Scientist: What stands out at this site on 7,8-dihydroneopterin aldolase is an arginine on a helix, with lysines and glutamates around it. The binder is an antibody Fv, with heavy and light chains HC and LC.

The target sequence is: MIFGRNLILMERVIFLDSIILKSIKLHGYHGVLPIERENGQTFKIDVELFLDLKKAGESDNLEDTVDYSKVYDIVKRINETNKFRLIERFAHVISQEIMSTYKEVQEVIVSIRKPQAPVKGKFKWMGVKIKRSRNEA

The starting design is: VH: QVQLVQSGAEVKKPGASVKVSCKAFGYTFTDFAIHWVRQAPGQGLEWVGWIAPFSGTTRYAQKFQGRVTMTRDTSISTAYMELSRLRSDDTAVYYCARRHPRSVFGGLAYWGQGTMVTVSS VL: DIQMTQSPSSVSASVGDRVTIACQASQSIINYLNWYQQRPGKAPQLLIYKASNLQSGVPSRFSGSGSGTDFTLTINSLQPEDFATYYCQQYDDDTSTFGGGTKLEIK

Predicted starting complex, target first:
């Protein structure tokens, strides 16, 4: 029966519901280039939180879910109080803050897009997408 | 190592202004917000506000809105807090502080030595 | 603004005692609560961040717990060097508030 418990946990992660914040627009000063660090730019940030939403859907109680307005405030505060060199670090910090704030969240996906690369004409935008899970080593 | 060094003690009369400085050493000044916290003699800690040196963005406690101005000079890695229309109950030690690099949650791990501001008639 | 009510305002305890200090927020701050220790004549030092995380270098006899509105700092097996004033701080949203402090006297 111990092995069955572990399988149930893996199945819950695979089939979890999610809360989605799409295209959060924030002006920030992240980057390694002087113009990025001096002038800033608009970043587009997606956050997807994976958790079981069945209880919240049945109860209609805010305490049974994660308030996405607070998730937005977390992202905004990290952006306003930090100047990261790498958007990988920016995304990592967002994921850590969410996971440490909301124990019910099993996995988070954070995507950060920059409006333009320093290399002209090769692509529309660049960014990072990271995934963090609670049971990762 | 990270160090915040503040300007010396000041004596002011009611109605005047005071400008306290906080010079940062041992890190890239523009990478972290500087917080200001004060403590009246024998009293508790009171958060005043913060400034993000890279953008100049500020946030102030409601109590200080309209009387406090936080600025910085990035060329000399120095933050400033100016408090105007001083009253006797503004007498306090004023600290600047900064968070630990690995704690982005607002925990203030590095503190200046404090600046005593005395307001007396 | 979020009000922080800290209790007791002072406490006397003996070396080896277990001491608890409470902090209550006027509204939920989730787990955005820090604890500080301040020795006389010194700047505050961070003990605990986000309700329960021990700052590097802080002895394990210190622990924090709570979420929402009610938070506790616990000192197990009180030591002479723990004589100080302790403050909680909420850091939810763009502004911050400290509790009124708890003076710990060892006797």

How should I read the mutants?

Colleague: The structures and every shift in binding come from prediction, not measurement. Each mutant is compared with the reference, the best design so far. Numbering runs sequentially along each chain, and binder residues carry HC or LC. Your arginine is target Arg77.

Scientist: What does HC V104I do, in CDR-H3?

Colleague: Predicted binding is essentially unchanged. The valine rests against target Val93, and isoleucine touches both Val93 and Ile78. This hydrophobic patch seems to accept an extra methyl group without rewarding it, so the starting design remains the reference.

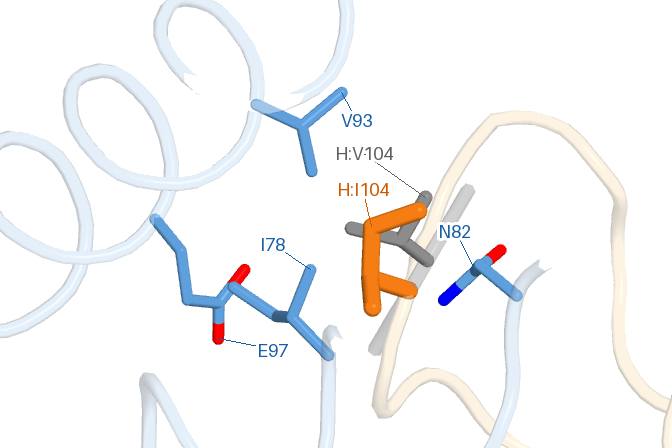
HC V104I with target Ile78, Asn82, Val93 and Glu97, showing the old side chain in gray, the new in orange and target residues in blue. In every panel, a dashed line is a polar contact in that particular model; the description keeps to bonds found in a majority of the models.

Scientist: And HC A52I, in CDR-H2?

Colleague: The modelled interface deteriorates sharply. Alanine only grazes target Glu80, and the mutant cannot be placed reliably on the target. Perhaps there is no room for a branched side chain. Alanine stays.

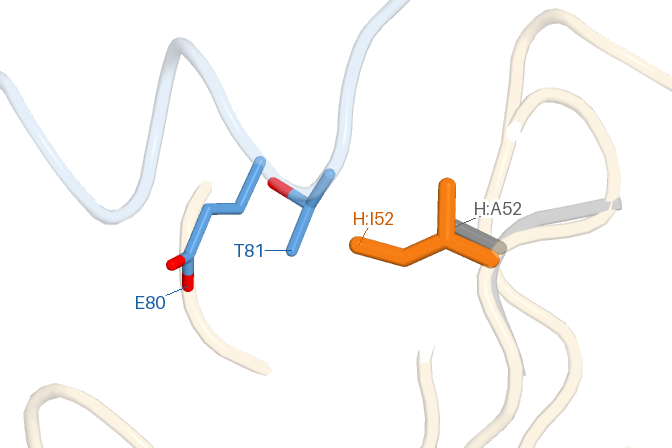
HC A52I, overlaid on the reference pose, with target Glu80 and Thr81.

Scientist: What about HC R59Y?

Colleague: Predicted binding is greatly reduced, so arginine is kept. It sits near the like-charged target Lys76 but forms a salt bridge with Glu80. The tyrosine mutant has no dependable pose, so I can only infer that the salt bridge outweighs the repulsion.

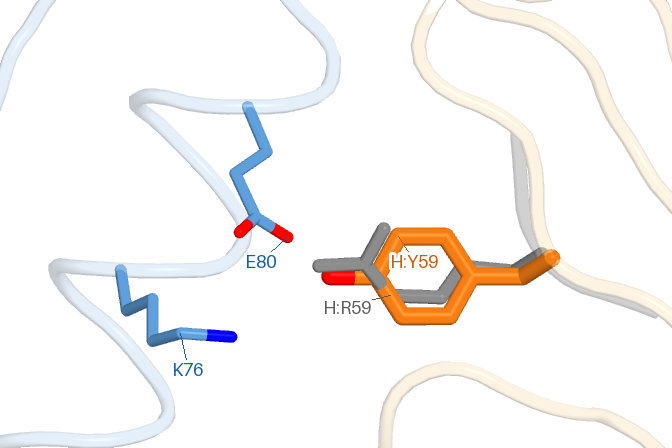
HC R59Y, overlaid on the reference pose, with target Lys76 and Glu80.

Scientist: How does HC R99D fare, in CDR-H3?

Colleague: It reduces predicted binding and is dropped. Arginine hydrogen-bonds to target Asn82. Aspartate is shorter, oppositely charged and unable to donate that bond through its side chain, which may be the cause, though the mutant's placement is uncertain.

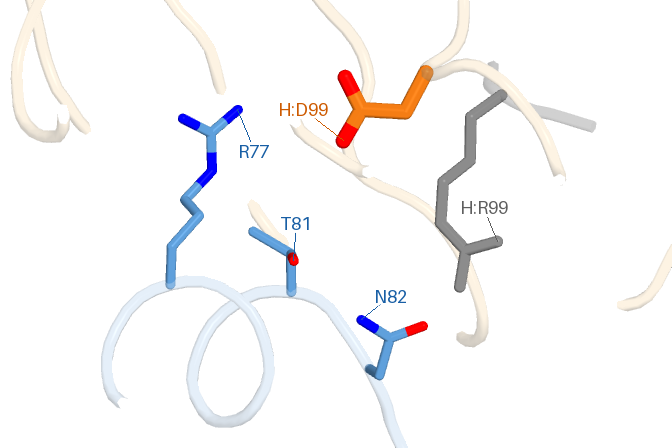
HC R99D with target Arg77, Thr81 and Asn82.

Scientist: And HC T30R, in CDR-H1?

Colleague: The modelled interface deteriorates. Threonine hydrogen-bonds to target Lys83, and arginine would bring a positive charge toward that lysine. Repulsion is plausible, but no settled pose shows it. Threonine remains.

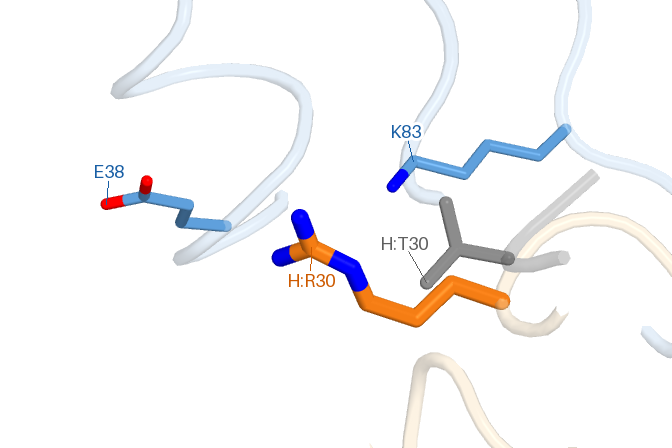
HC T30R with target Glu38 and Lys83.

Scientist: What happens with HC R99A?

Colleague: There is a large reduction in predicted binding, and no trustworthy pose. A methyl side chain cannot replace the hydrogen bond to target Asn82. Since neutral alanine also loses, aspartate's negative charge probably wasn't the whole problem. Arginine is retained.

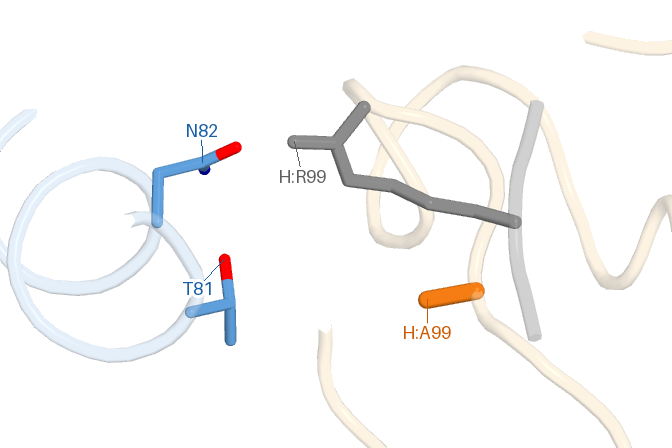
HC R99A, overlaid on the reference pose, with target Thr81 and Asn82.

Scientist: How about HC F54L, in CDR-H2?

Colleague: The modelled interface deteriorates badly, so phenylalanine stays. Its ring lies against target Tyr29, Thr81, Asn82 and Lys83. Leucine's contacts cannot be assigned, but it is hydrophobic too, suggesting that this surface needs the ring's broad, flat shape.

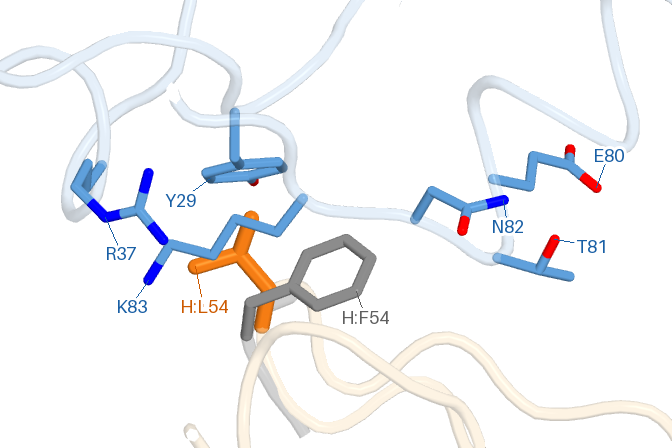
HC F54L, overlaid on the reference pose, with target Tyr29, Arg37, Glu80, Thr81, Asn82 and Lys83.

Scientist: What does LC K50A do, in CDR-L2?

Colleague: Predicted binding is strongly reduced. Lysine makes a salt bridge with target Glu97 and hydrogen bonds to Ser100 and Thr101. Alanine's side chain can do neither, which probably explains why the mutant finds no clear position. It is set aside.

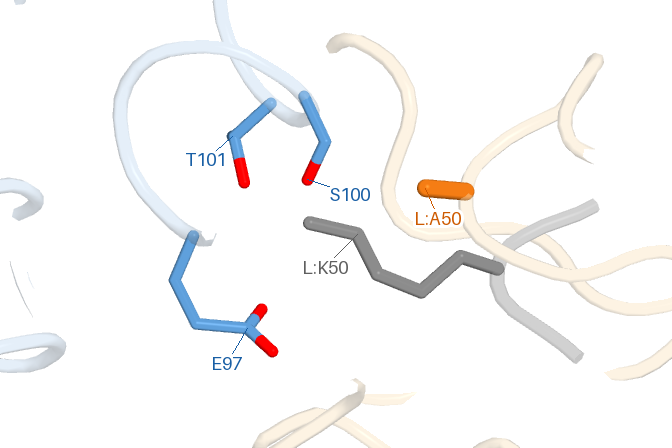
LC K50A with target Glu97, Ser100 and Thr101.

Scientist: And LC Y91M, in CDR-L3?

Colleague: This mutation reduces predicted binding and leaves the pose uncertain. Tyrosine hydrogen-bonds to target Arg77 through its backbone, which methionine also has, so that contact alone doesn't explain the loss. Tyrosine is kept.

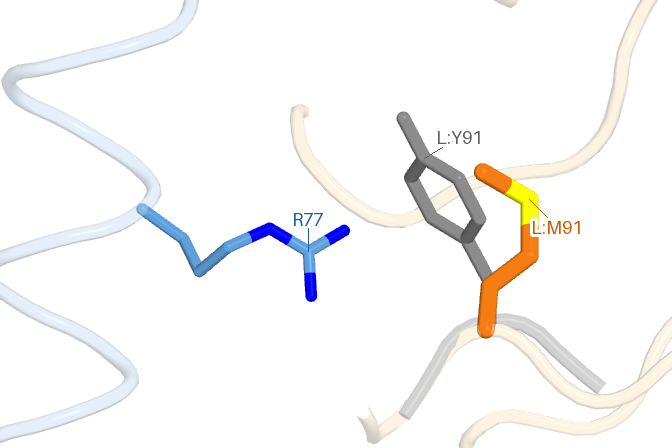
LC Y91M with target Arg77.

Scientist: What about HC S55R, in CDR-H2?

Colleague: The modelled interface deteriorates severely. The small serine nestles against target Tyr29. Arginine may crowd that spot, although no reliable structure confirms it. The starting design is still the reference.

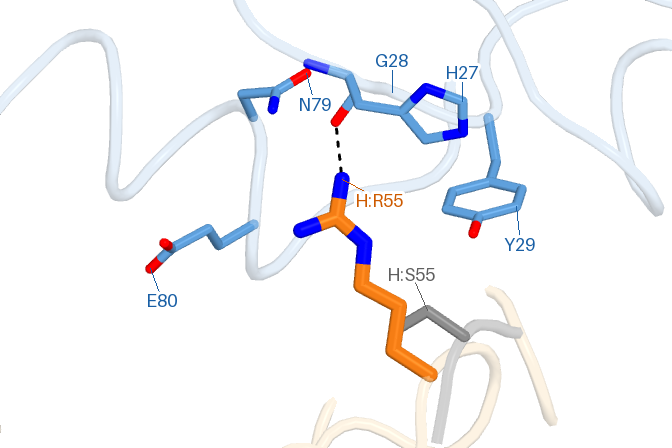
HC S55R with target His27, Gly28, Tyr29, Asn79 and Glu80.

Scientist: How does HC R102E fare, in CDR-H3?

Colleague: Predicted binding is improved, and this mutant becomes the reference. Neither arginine nor glutamate keeps a persistent contact with the target, so contacts don't explain the gain. Reversing the charge might suit target Arg89 in the vicinity, since charges act at a distance, but that is an inference.

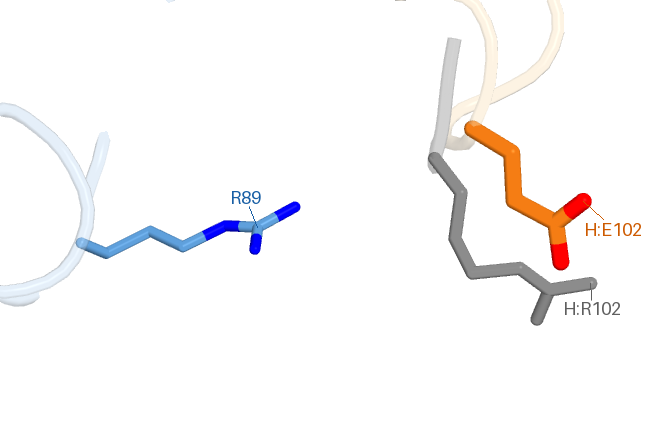
HC R102E with target Arg89.

Scientist: On that background, what does LC Y91H do?

Colleague: The modelled interface deteriorates. Tyrosine's backbone hydrogen bond to target Arg77 gives way to a glancing touch. LC Tyr32 gains packing against target Lys70, but HC Val104 leaves target Val93, and LC Lys50 loses its packing against target Ser100 and Thr101. Together with the methionine result, this suggests tyrosine helps position the binding loops. It stays.

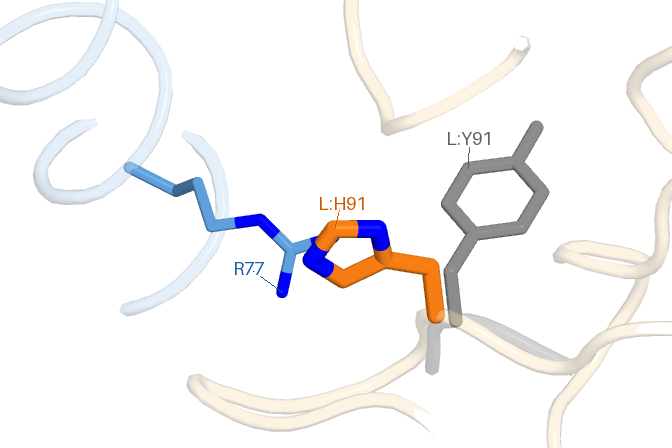
LC Y91H with target Arg77.

Scientist: And HC R99N?

Colleague: Predicted binding is reduced. Asparagine merely brushes target Thr81, and the bond to Asn82 is gone. HC Ser103 gains a hydrogen bond to target Glu97 while LC Tyr32 loses one, and HC Val104 and HC Phe105 come away from target Val93 and Ile78, respectively. Aspartate, alanine and asparagine are all short, so arginine's reach probably matters. The reference keeps it.

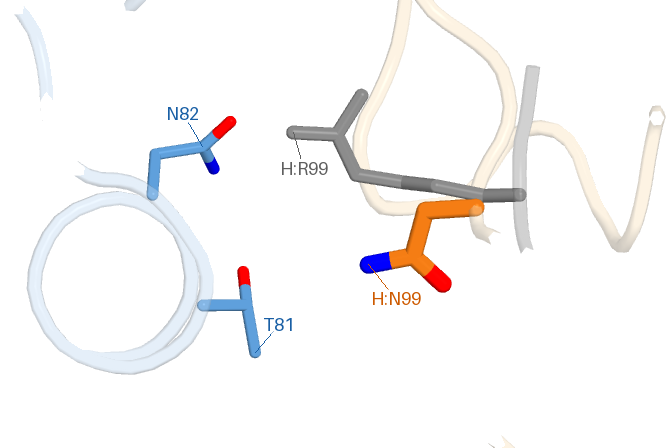
HC R99N with target Thr81 and Asn82.

Scientist: What happens with LC D92W, in CDR-L3?

Colleague: The modelled interface improves, and the mutation joins HC R102E in the reference. Aspartate forms a salt bridge with target Lys70, whereas tryptophan lies against that lysine. The backbone hydrogen bond to target Arg77 survives, though LC Lys50 loses packing against target Thr101. Lysine has a long hydrocarbon stem, and covering it may be worth more than a salt bridge that competes with water.

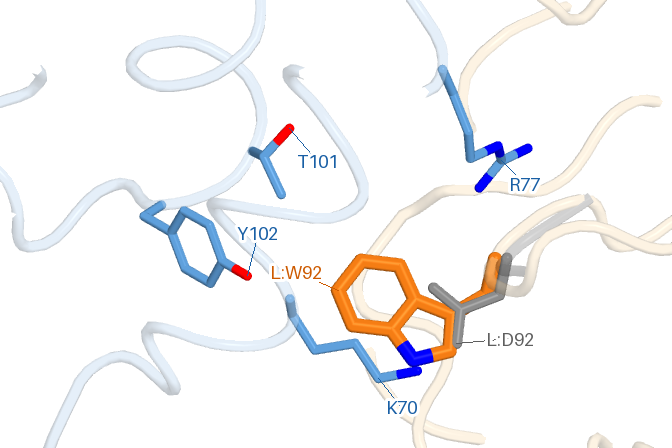
LC D92W with target Lys70, Arg77, Thr101 and Tyr102.

Scientist: How about HC A33K, in CDR-H1?

Colleague: Predicted binding is greatly reduced, and alanine stays. It makes only slight contact with target Thr81. The lysine mutant has no well-defined pose; its length, or its charge near target Arg77, could be responsible.

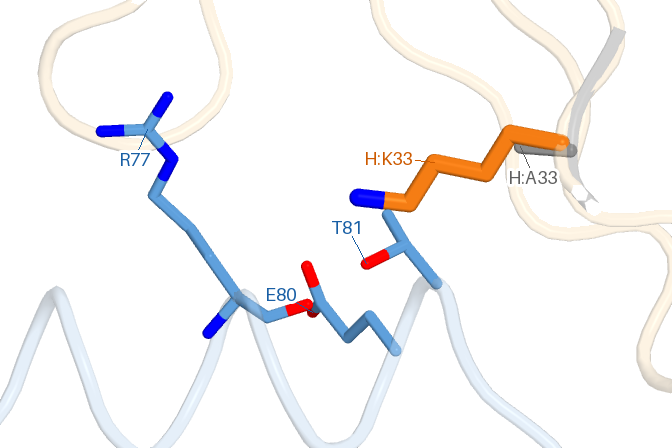
HC A33K, overlaid on the reference pose, with target Arg77, Glu80 and Thr81.

Scientist: Which design is best overall?

Colleague: The one carrying HC R102E and LC D92W. Its predicted binding is greatly improved over the start, and its interface is modelled with confidence.

Its sequence is: VH: QVQLVQSGAEVKKPGASVKVSCKAFGYTFTDFAIHWVRQAPGQGLEWVGWIAPFSGTTRYAQKFQGRVTMTRDTSISTAYMELSRLRSDDTAVYYCARRHPESVFGGLAYWGQGTMVTVSS VL: DIQMTQSPSSVSASVGDRVTIACQASQSIINYLNWYQQRPGKAPQLLIYKASNLQSGVPSRFSGSGSGTDFTLTINSLQPEDFATYYCQQYWDDTSTFGGGTKLEIK

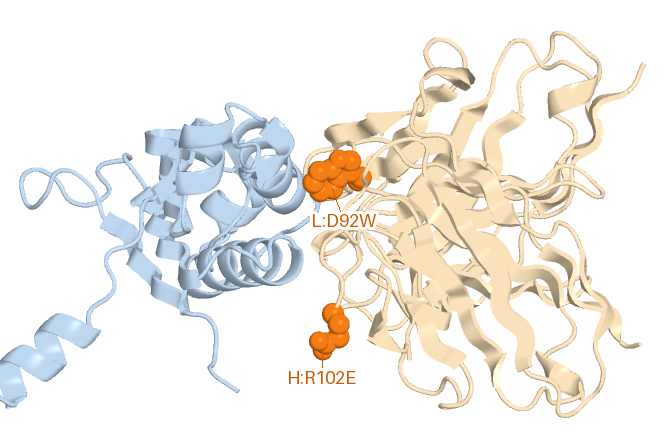
The whole final complex, with the target in pale blue, the binder in pale orange and the side chains from HC R102E and LC D92W as orange spheres.

Scientist: So what does this target want from a binder?

Colleague: The predictions favor an aromatic ring at HC 54, against target Tyr29 and the stretch from Glu80 to Lys83. They also favor long basic side chains with specific partners: HC Arg59 with target Glu80, HC Arg99 with target Asn82, and LC Lys50 with target Glu97. CDR-L3 holds target Arg77 through backbone hydrogen bonds, and does best with tyrosine at LC 91 and tryptophan at LC 92, the latter against target Lys70. Valine or isoleucine serves at HC 104, and glutamate is preferred over arginine at HC 102.

They argue against shortening those basic anchors or replacing the rings at HC 54 and LC 91. They also disfavor extra bulk at HC 52 and long positive side chains at HC 30, 33 and 55, where the original small residues fare better.